# Shaping a minibinder against a Roadblock/LAMTOR2 domain

The target is a Roadblock/LAMTOR2 domain-containing protein from Actinomycetes. Its site combines an alanine-rich helix with a neighboring loop that carries both charged and nonpolar side chains.

Target sequence: MASDDDSELIAVMRALREQVVGVTDVAVATRDGLLIAADSGEEVDLDRLAALAAATLGLASGGGAAVDRGVPGQVTLEYSSGYLAVRPVGSTALMVVLGDRGMDLAGFRAHAQAAVEGLGTLLAAEKVHAHTDI

Starting binder, 94 residues: SKYRKEFEEGRADMKAAPDDPDSMIKVLEKLAAKLENIELDAKAVKLPDGKTDVILKVTNKKTGRVESVTLNADDPSFRKSFFANFKLFVLNLQ

Predicted structure:
Amino acid sequence: MASDDDSELIAVMRALREQVVGVTDVAVATRDGLLIAADSGEEVDLDRLAALAAATLGLASGGGAAVDRGVPGQVTLEYSSGYLAVRPVGSTALMVVLGDRGMDLAGFRAHAQAAVEGLGTLLAAEKVHAHTDI
Amino acid sequence: SKYRKEFEEGRADMKAAPDDPDSMIKVLEKLAAKLENIELDAKAVKLPDGKTDVILKVTNKKTGRVESVTLNADDPSFRKSFFANFKLFVLNLQ
Repeated sequence: MASDDDSELIAVMRALREQVVGVTDVAVATRDGLLIAADSGEEVDLDRLAALAAATLGLASGGGAAVDRGVPGQVTLEYSSGYLAVRPVGSTALMVVLGDRGMDLAGFRAHAQAAVEGLGTLLAAEKVHAHTDI
Repeated sequence: SKYRKEFEEGRADMKAAPDDPDSMIKVLEKLAAKLENIELDAKAVKLPDGKTDVILKVTNKKTGRVESVTLNADDPSFRKSFFANFKLFVLNLQ
């Protein structure tokens, strides 16, 4: 990790995972599917999760445009054993979470925006200092 | 993880590519050539209403497994979505 910003990214994600019942893994990635950082279990295939989240958000973006409802605020996929949720982080990144069947979706909605804003601020600061393209 | 450098290089190439589907398809063709047992079949299809779809098909040549999606190339998110779907398909086919 090249800076304190990566540690701060993990702290924001950990706080969300701890605040919301049933959230088990949190990651931040680029909109084209490149993993940036995560607070997750070692068994999670983070590269695949990042690619899946980006592909899912891309479909949702096209869908919103096609039905004239704007840009995605959140995509939630409900599976038989849990949830996958994706939120935009600024224009260049995304946050993805995995939750178990008991995930508190209302609690996620209540806390996710602060997490997204925190991640966005940290990533913007890193981009300005490092002049890197996320 | 497998192919990390290849995907990072491909992402940079995709960002630098001209803003047309054929140029972006060429980026993925170059990337796919660096990956074991991956066959890429991507095609831009102009629709009667003037819009353009891109059909992305990825095959694992060893197993015969196929992943496929059709994307709207006129979507502002297309460039990033096209790359993300390719990466997802490659990883799913491993």

On the target, the loop runs from R31 to L35, just after strand residue T30, and the helical face extends from D47 to G58. All structures and outcomes here are computed, and none has been checked by experiment. Each variant is made from, and compared with, the best binder so far, called the working design.

## Helix 3 and its surroundings

What does N92->L do near the end of binder helix 3? It is predicted to be very harmful. The asparagine only grazes target R48, yet with leucine the binder cannot be placed reliably. So slight a contact does not explain the loss, and N92 stays.

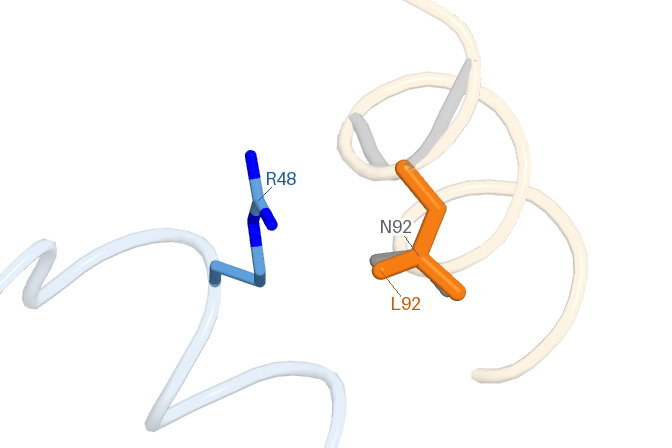
N92->L is overlaid on the earlier pose near target R48, with the old side chain gray, the new one orange and target residues blue. Throughout, dashed lines are the polar contacts of just the one model drawn; the text counts only contacts that most of the models share.

How does K80->A, earlier in that helix, fare? Predicted affinity is much higher, and the mutation is kept. Alanine still rests against target R31 and D32, although binder K15 loses its contact with target D133. A small, neutral side chain probably fits here without bringing a positive charge close to the target's arginine.

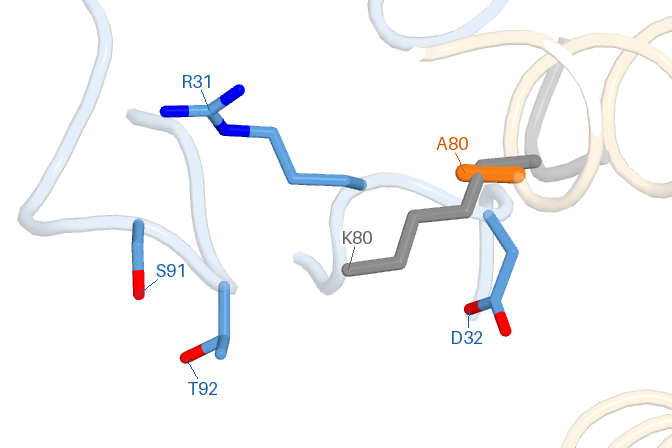
K80->A is shown beside target R31 and D32.

What about S81->N, next door? It is predicted to be neutral. Serine and asparagine both merely brush target G58, so the working design retains serine.

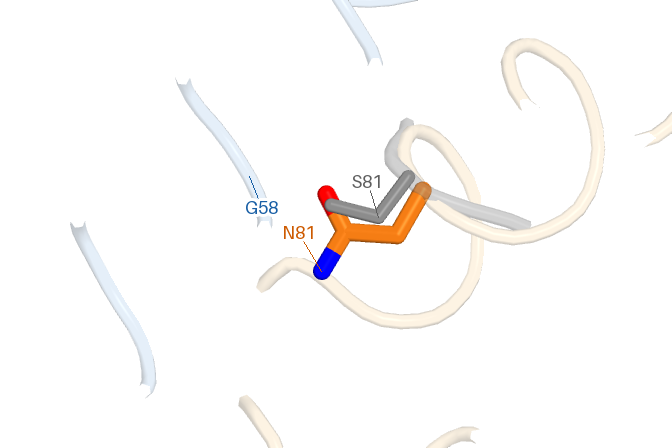
S81->N is shown near target G58.

Does E8->D, in binder helix 1, matter? It is predicted to be harmless, but offers no gain and is not kept. The shorter acid draws back from target L34, and contacts elsewhere with target T30, L34 and D47 lapse at no evident cost.

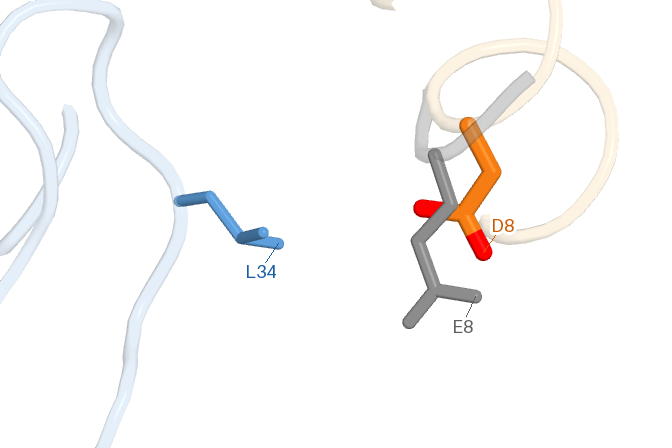
E8->D is shown beside target L34.

What follows from L88->R in helix 3? It is expected to reduce affinity sharply. Leucine lies against target A51 and L52, whereas the arginine variant has no dependable bound arrangement. This nonpolar patch probably cannot accommodate a long, charged side chain, and leucine stays.

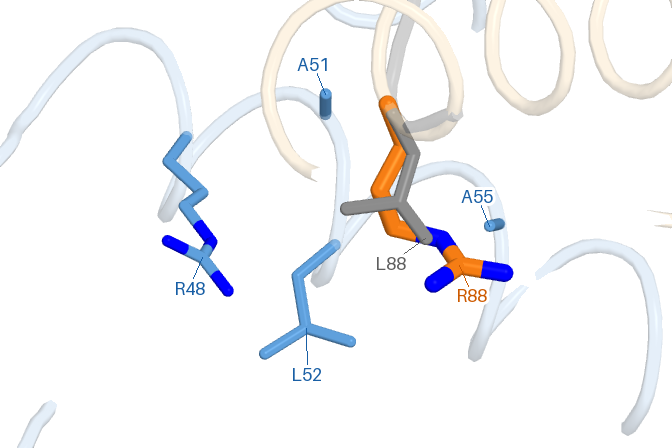
L88->R is overlaid on the earlier pose near target R48, A51, L52 and A55.

## Around the target loop

How does S77->D, in the binder loop before helix 3, perform? It is predicted to be beneficial and joins the working design. Serine scarcely reaches target G58 and S61, while aspartate forms a salt bridge with target R31 and a hydrogen bond to S61. Charge pairing is a likely reason, though binder R11 and K15 also regain bonds to target D133.

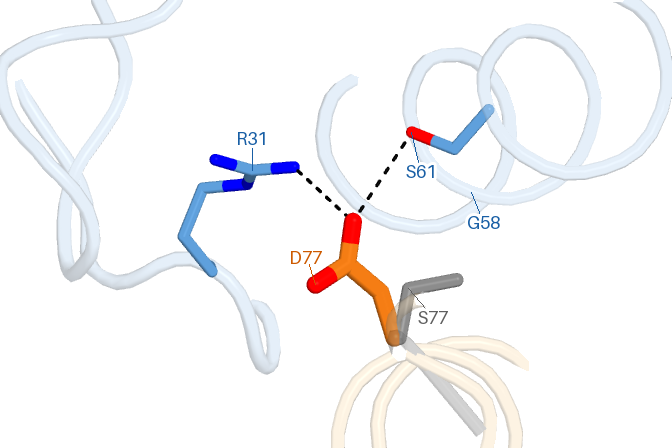
S77->D is shown with target R31, G58 and S61.

What is the effect of R11->K in helix 1? Predicted affinity is lower, so arginine stays. Both residues form a salt bridge with target D32 and touch L34, but arginine also reaches target T30, I134 and the backbone of D133. Its broad guanidinium group appears to supply more than charge alone.

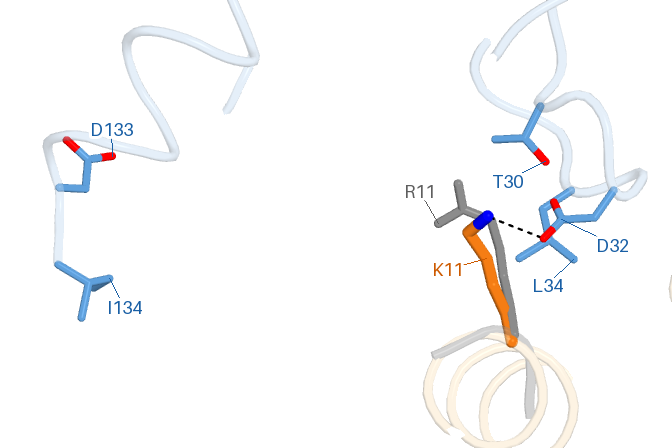
R11->K is shown with target T30, D32, L34, D133 and I134.

What happens when R11->E is paired with F83->L in helix 3? The pair is predicted to be strongly deleterious and is discarded. Both original residues contact target D32 and L34, and the variant yields no trustworthy complex. Glutamate may repel D32 and leucine may cover less surface, but this variant cannot separate the two effects.

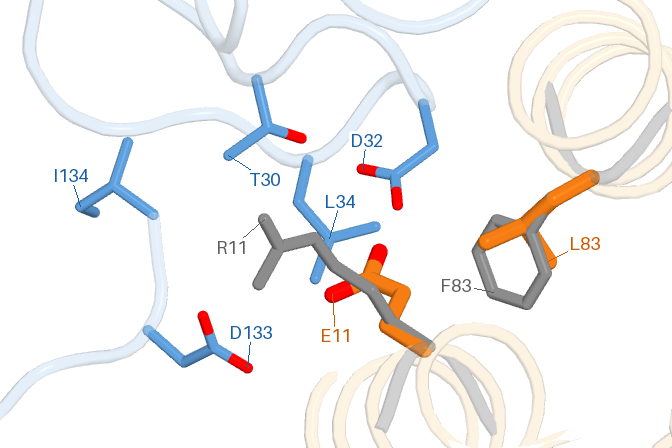
R11->E and F83->L are overlaid on the earlier pose near target T30, D32 and L34.

How does K15->L in helix 1 combine with S81->N? Together they are expected to enhance affinity, and both are carried forward. Binder L15 gives up lysine's bonds to target D133 and only skims D32, while binder N81 now hydrogen-bonds to target R31. Binder K87 also gains a salt bridge to target D47, although D77 loses its bond to target S61. The earlier neutral result for S81->N predates binder D77, so neither mutation can take sole credit.

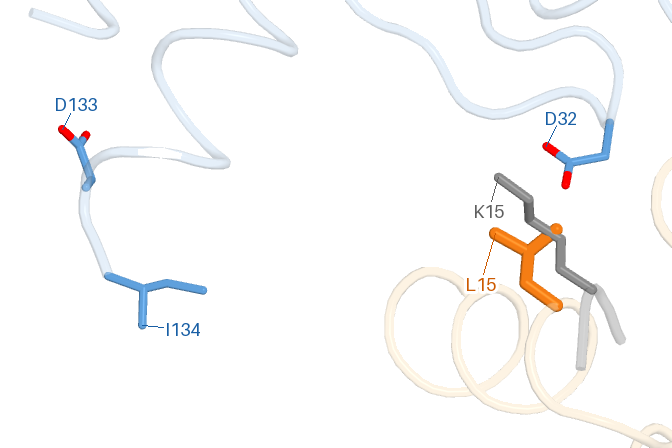
K15->L is shown with target D32, D133 and I134.

## Along the target helix and the adjoining loop

What does L91->D do late in helix 3? It is expected to hurt and is not kept. Leucine lies against target D47 and R48. Aspartate keeps R48 and adds a backbone hydrogen bond to it, but binder K87 loses its bonds to target G33 and D47. An acid so close to D47 plausibly unsettles this region.

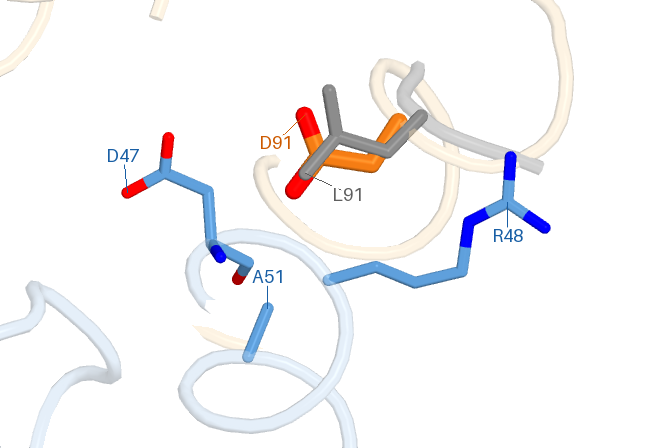
L91->D is shown with target D47, R48 and A51.

Where does N81->K lead? Predicted affinity falls, so asparagine remains. Lysine reaches target G58 and bonds to its backbone, but binder positions 77, 80 and 81 all lose their contacts with target R31. The added positive charge may push that arginine away.

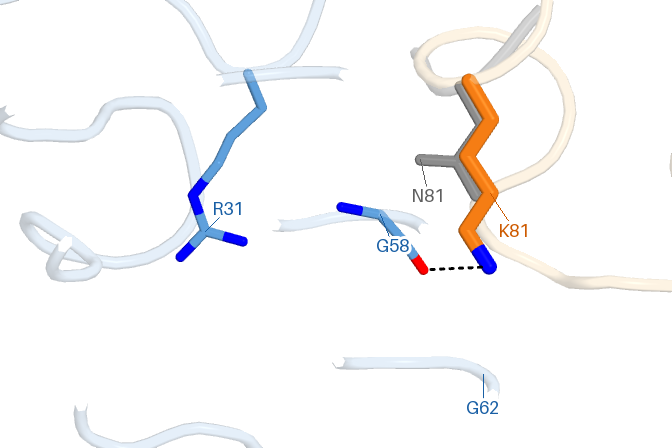
N81->K is shown with target R31, G58 and G62.

What about N85->Y with L91->I, both in helix 3? The combination is predicted to be harmful and is set aside. Tyrosine settles against target A55, which asparagine hardly reaches, and isoleucine keeps leucine's contacts with target D47 and R48. These contacts neither explain the decline nor show which mutation causes it.

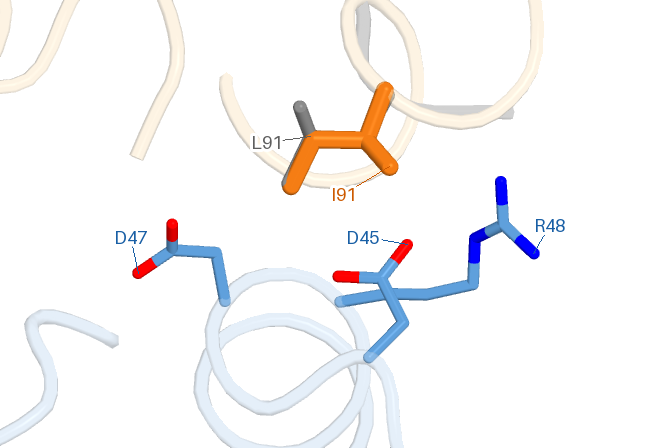
L91->I is shown with target D45, D47 and R48.

How does the binder respond to L15->G with K87->D? Predicted affinity is far lower, and neither is adopted. In the working design, L15 makes little contact, whereas K87 bonds to target D47 and the G33 backbone and leans on A51. The variant has no reliable placement. Aspartate could repel target D47, and glycine could loosen binder helix 1, so either may contribute.

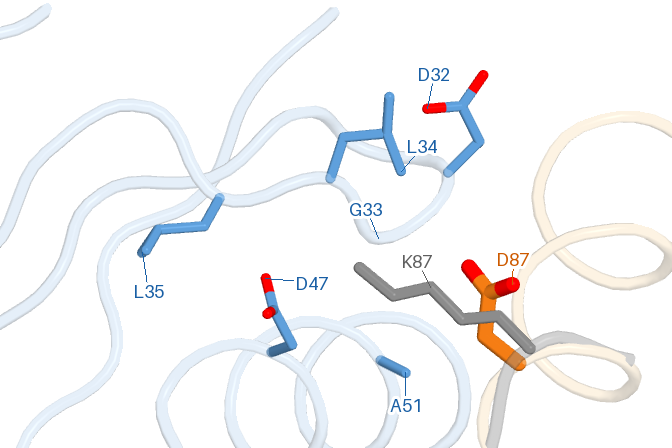
K87->D is overlaid on the earlier pose near target G33, D47 and A51.

What comes of A80->Y with L91->Q? They are expected to hurt badly, and the working design is unchanged. Alanine fits against target R31 and D32, and leucine against target D47 and R48, but their replacements give no credible complex. Tyrosine may crowd the loop and glutamine may weaken nonpolar contact, though neither is tested alone.

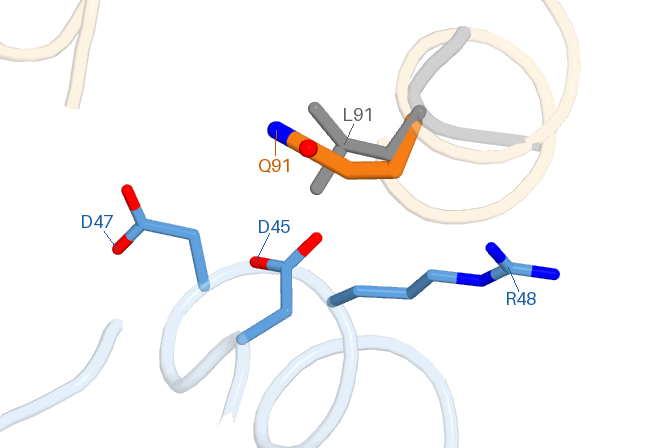
L91->Q is shown with target D45, D47 and R48.

How do R4->H in helix 1 and L88->W fare together? They are predicted to be highly deleterious and are dropped. Histidine loses arginine's salt bridge to target D47 and finds no lasting partner. Tryptophan keeps target A51 and L52 and adds R48, while binder K87 also lets go of target D47. Lost charge pairing, excess bulk or both could be responsible.

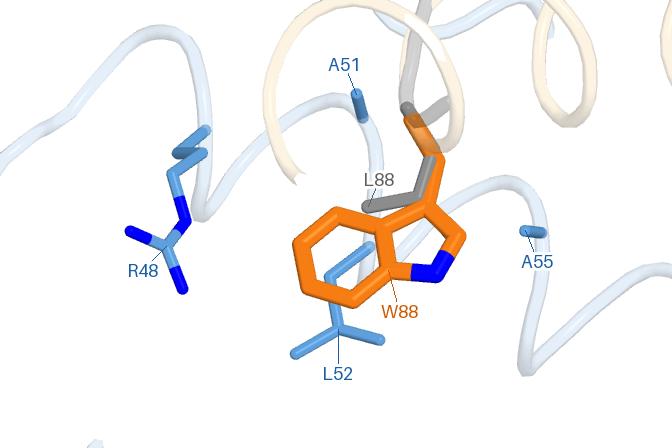
L88->W is shown with target R48, A51, L52 and A55.

What does F83->L do by itself? It is expected to reduce affinity, so phenylalanine stays. Leucine retains contact with target D32 but no longer reaches L34, suggesting that the larger ring is needed to span both. The loss is milder than when R11->E accompanies it, which points to a cost for that charge reversal too, although the backgrounds differ.

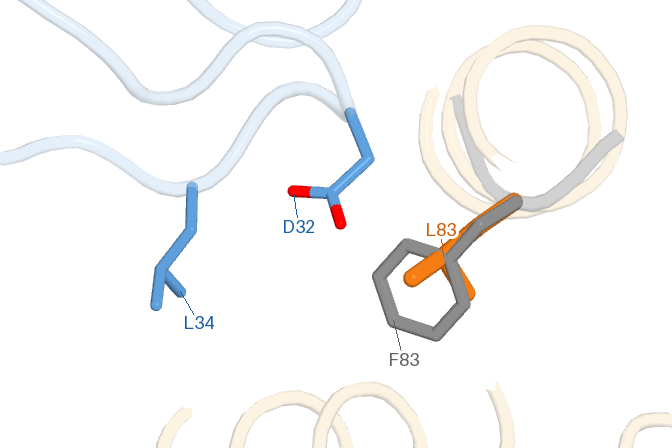
F83->L is shown with target D32 and L34.

## The whole interface

The best design carries K15->L, S77->D, K80->A and S81->N. Its interface is modelled with confidence, and its predicted affinity is much higher than that of the starting binder.

Its sequence: SKYRKEFEEGRADMLAAPDDPDSMIKVLEKLAAKLENIELDAKAVKLPDGKTDVILKVTNKKTGRVESVTLNADDPDFRANFFANFKLFVLNLQ

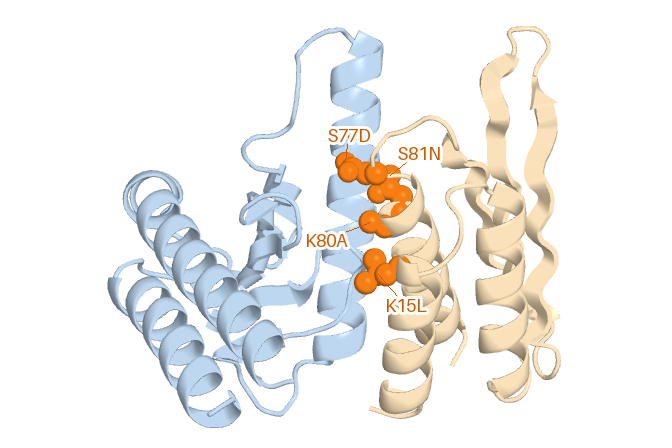
The final complex shows the target in pale blue and the binder in pale orange, with side chains that differ from the start as orange spheres.

At the target loop, the predictions favor arginine at binder position 11 and phenylalanine at 83, both covering target D32 and L34. Around target R31, they favor aspartate at binder position 77, a small alanine at 80 and a neutral polar residue such as asparagine at 81. Lysine at 80 or 81 is disfavored.

Along the target helix, the favored design pairs binder R4 and K87 with target D47, which binder S1 also hydrogen-bonds. Binder A84, L88 and L91 provide nonpolar contact, with L88 on target A51 and L52. The predictions argue against arginine at binder position 88, an acid at 91 and, for reasons the contacts leave unclear, leucine at 92. With less certainty, because the evidence comes from paired mutations, they also discourage acids at 11 or 87 and large aromatic rings at 80 or 88.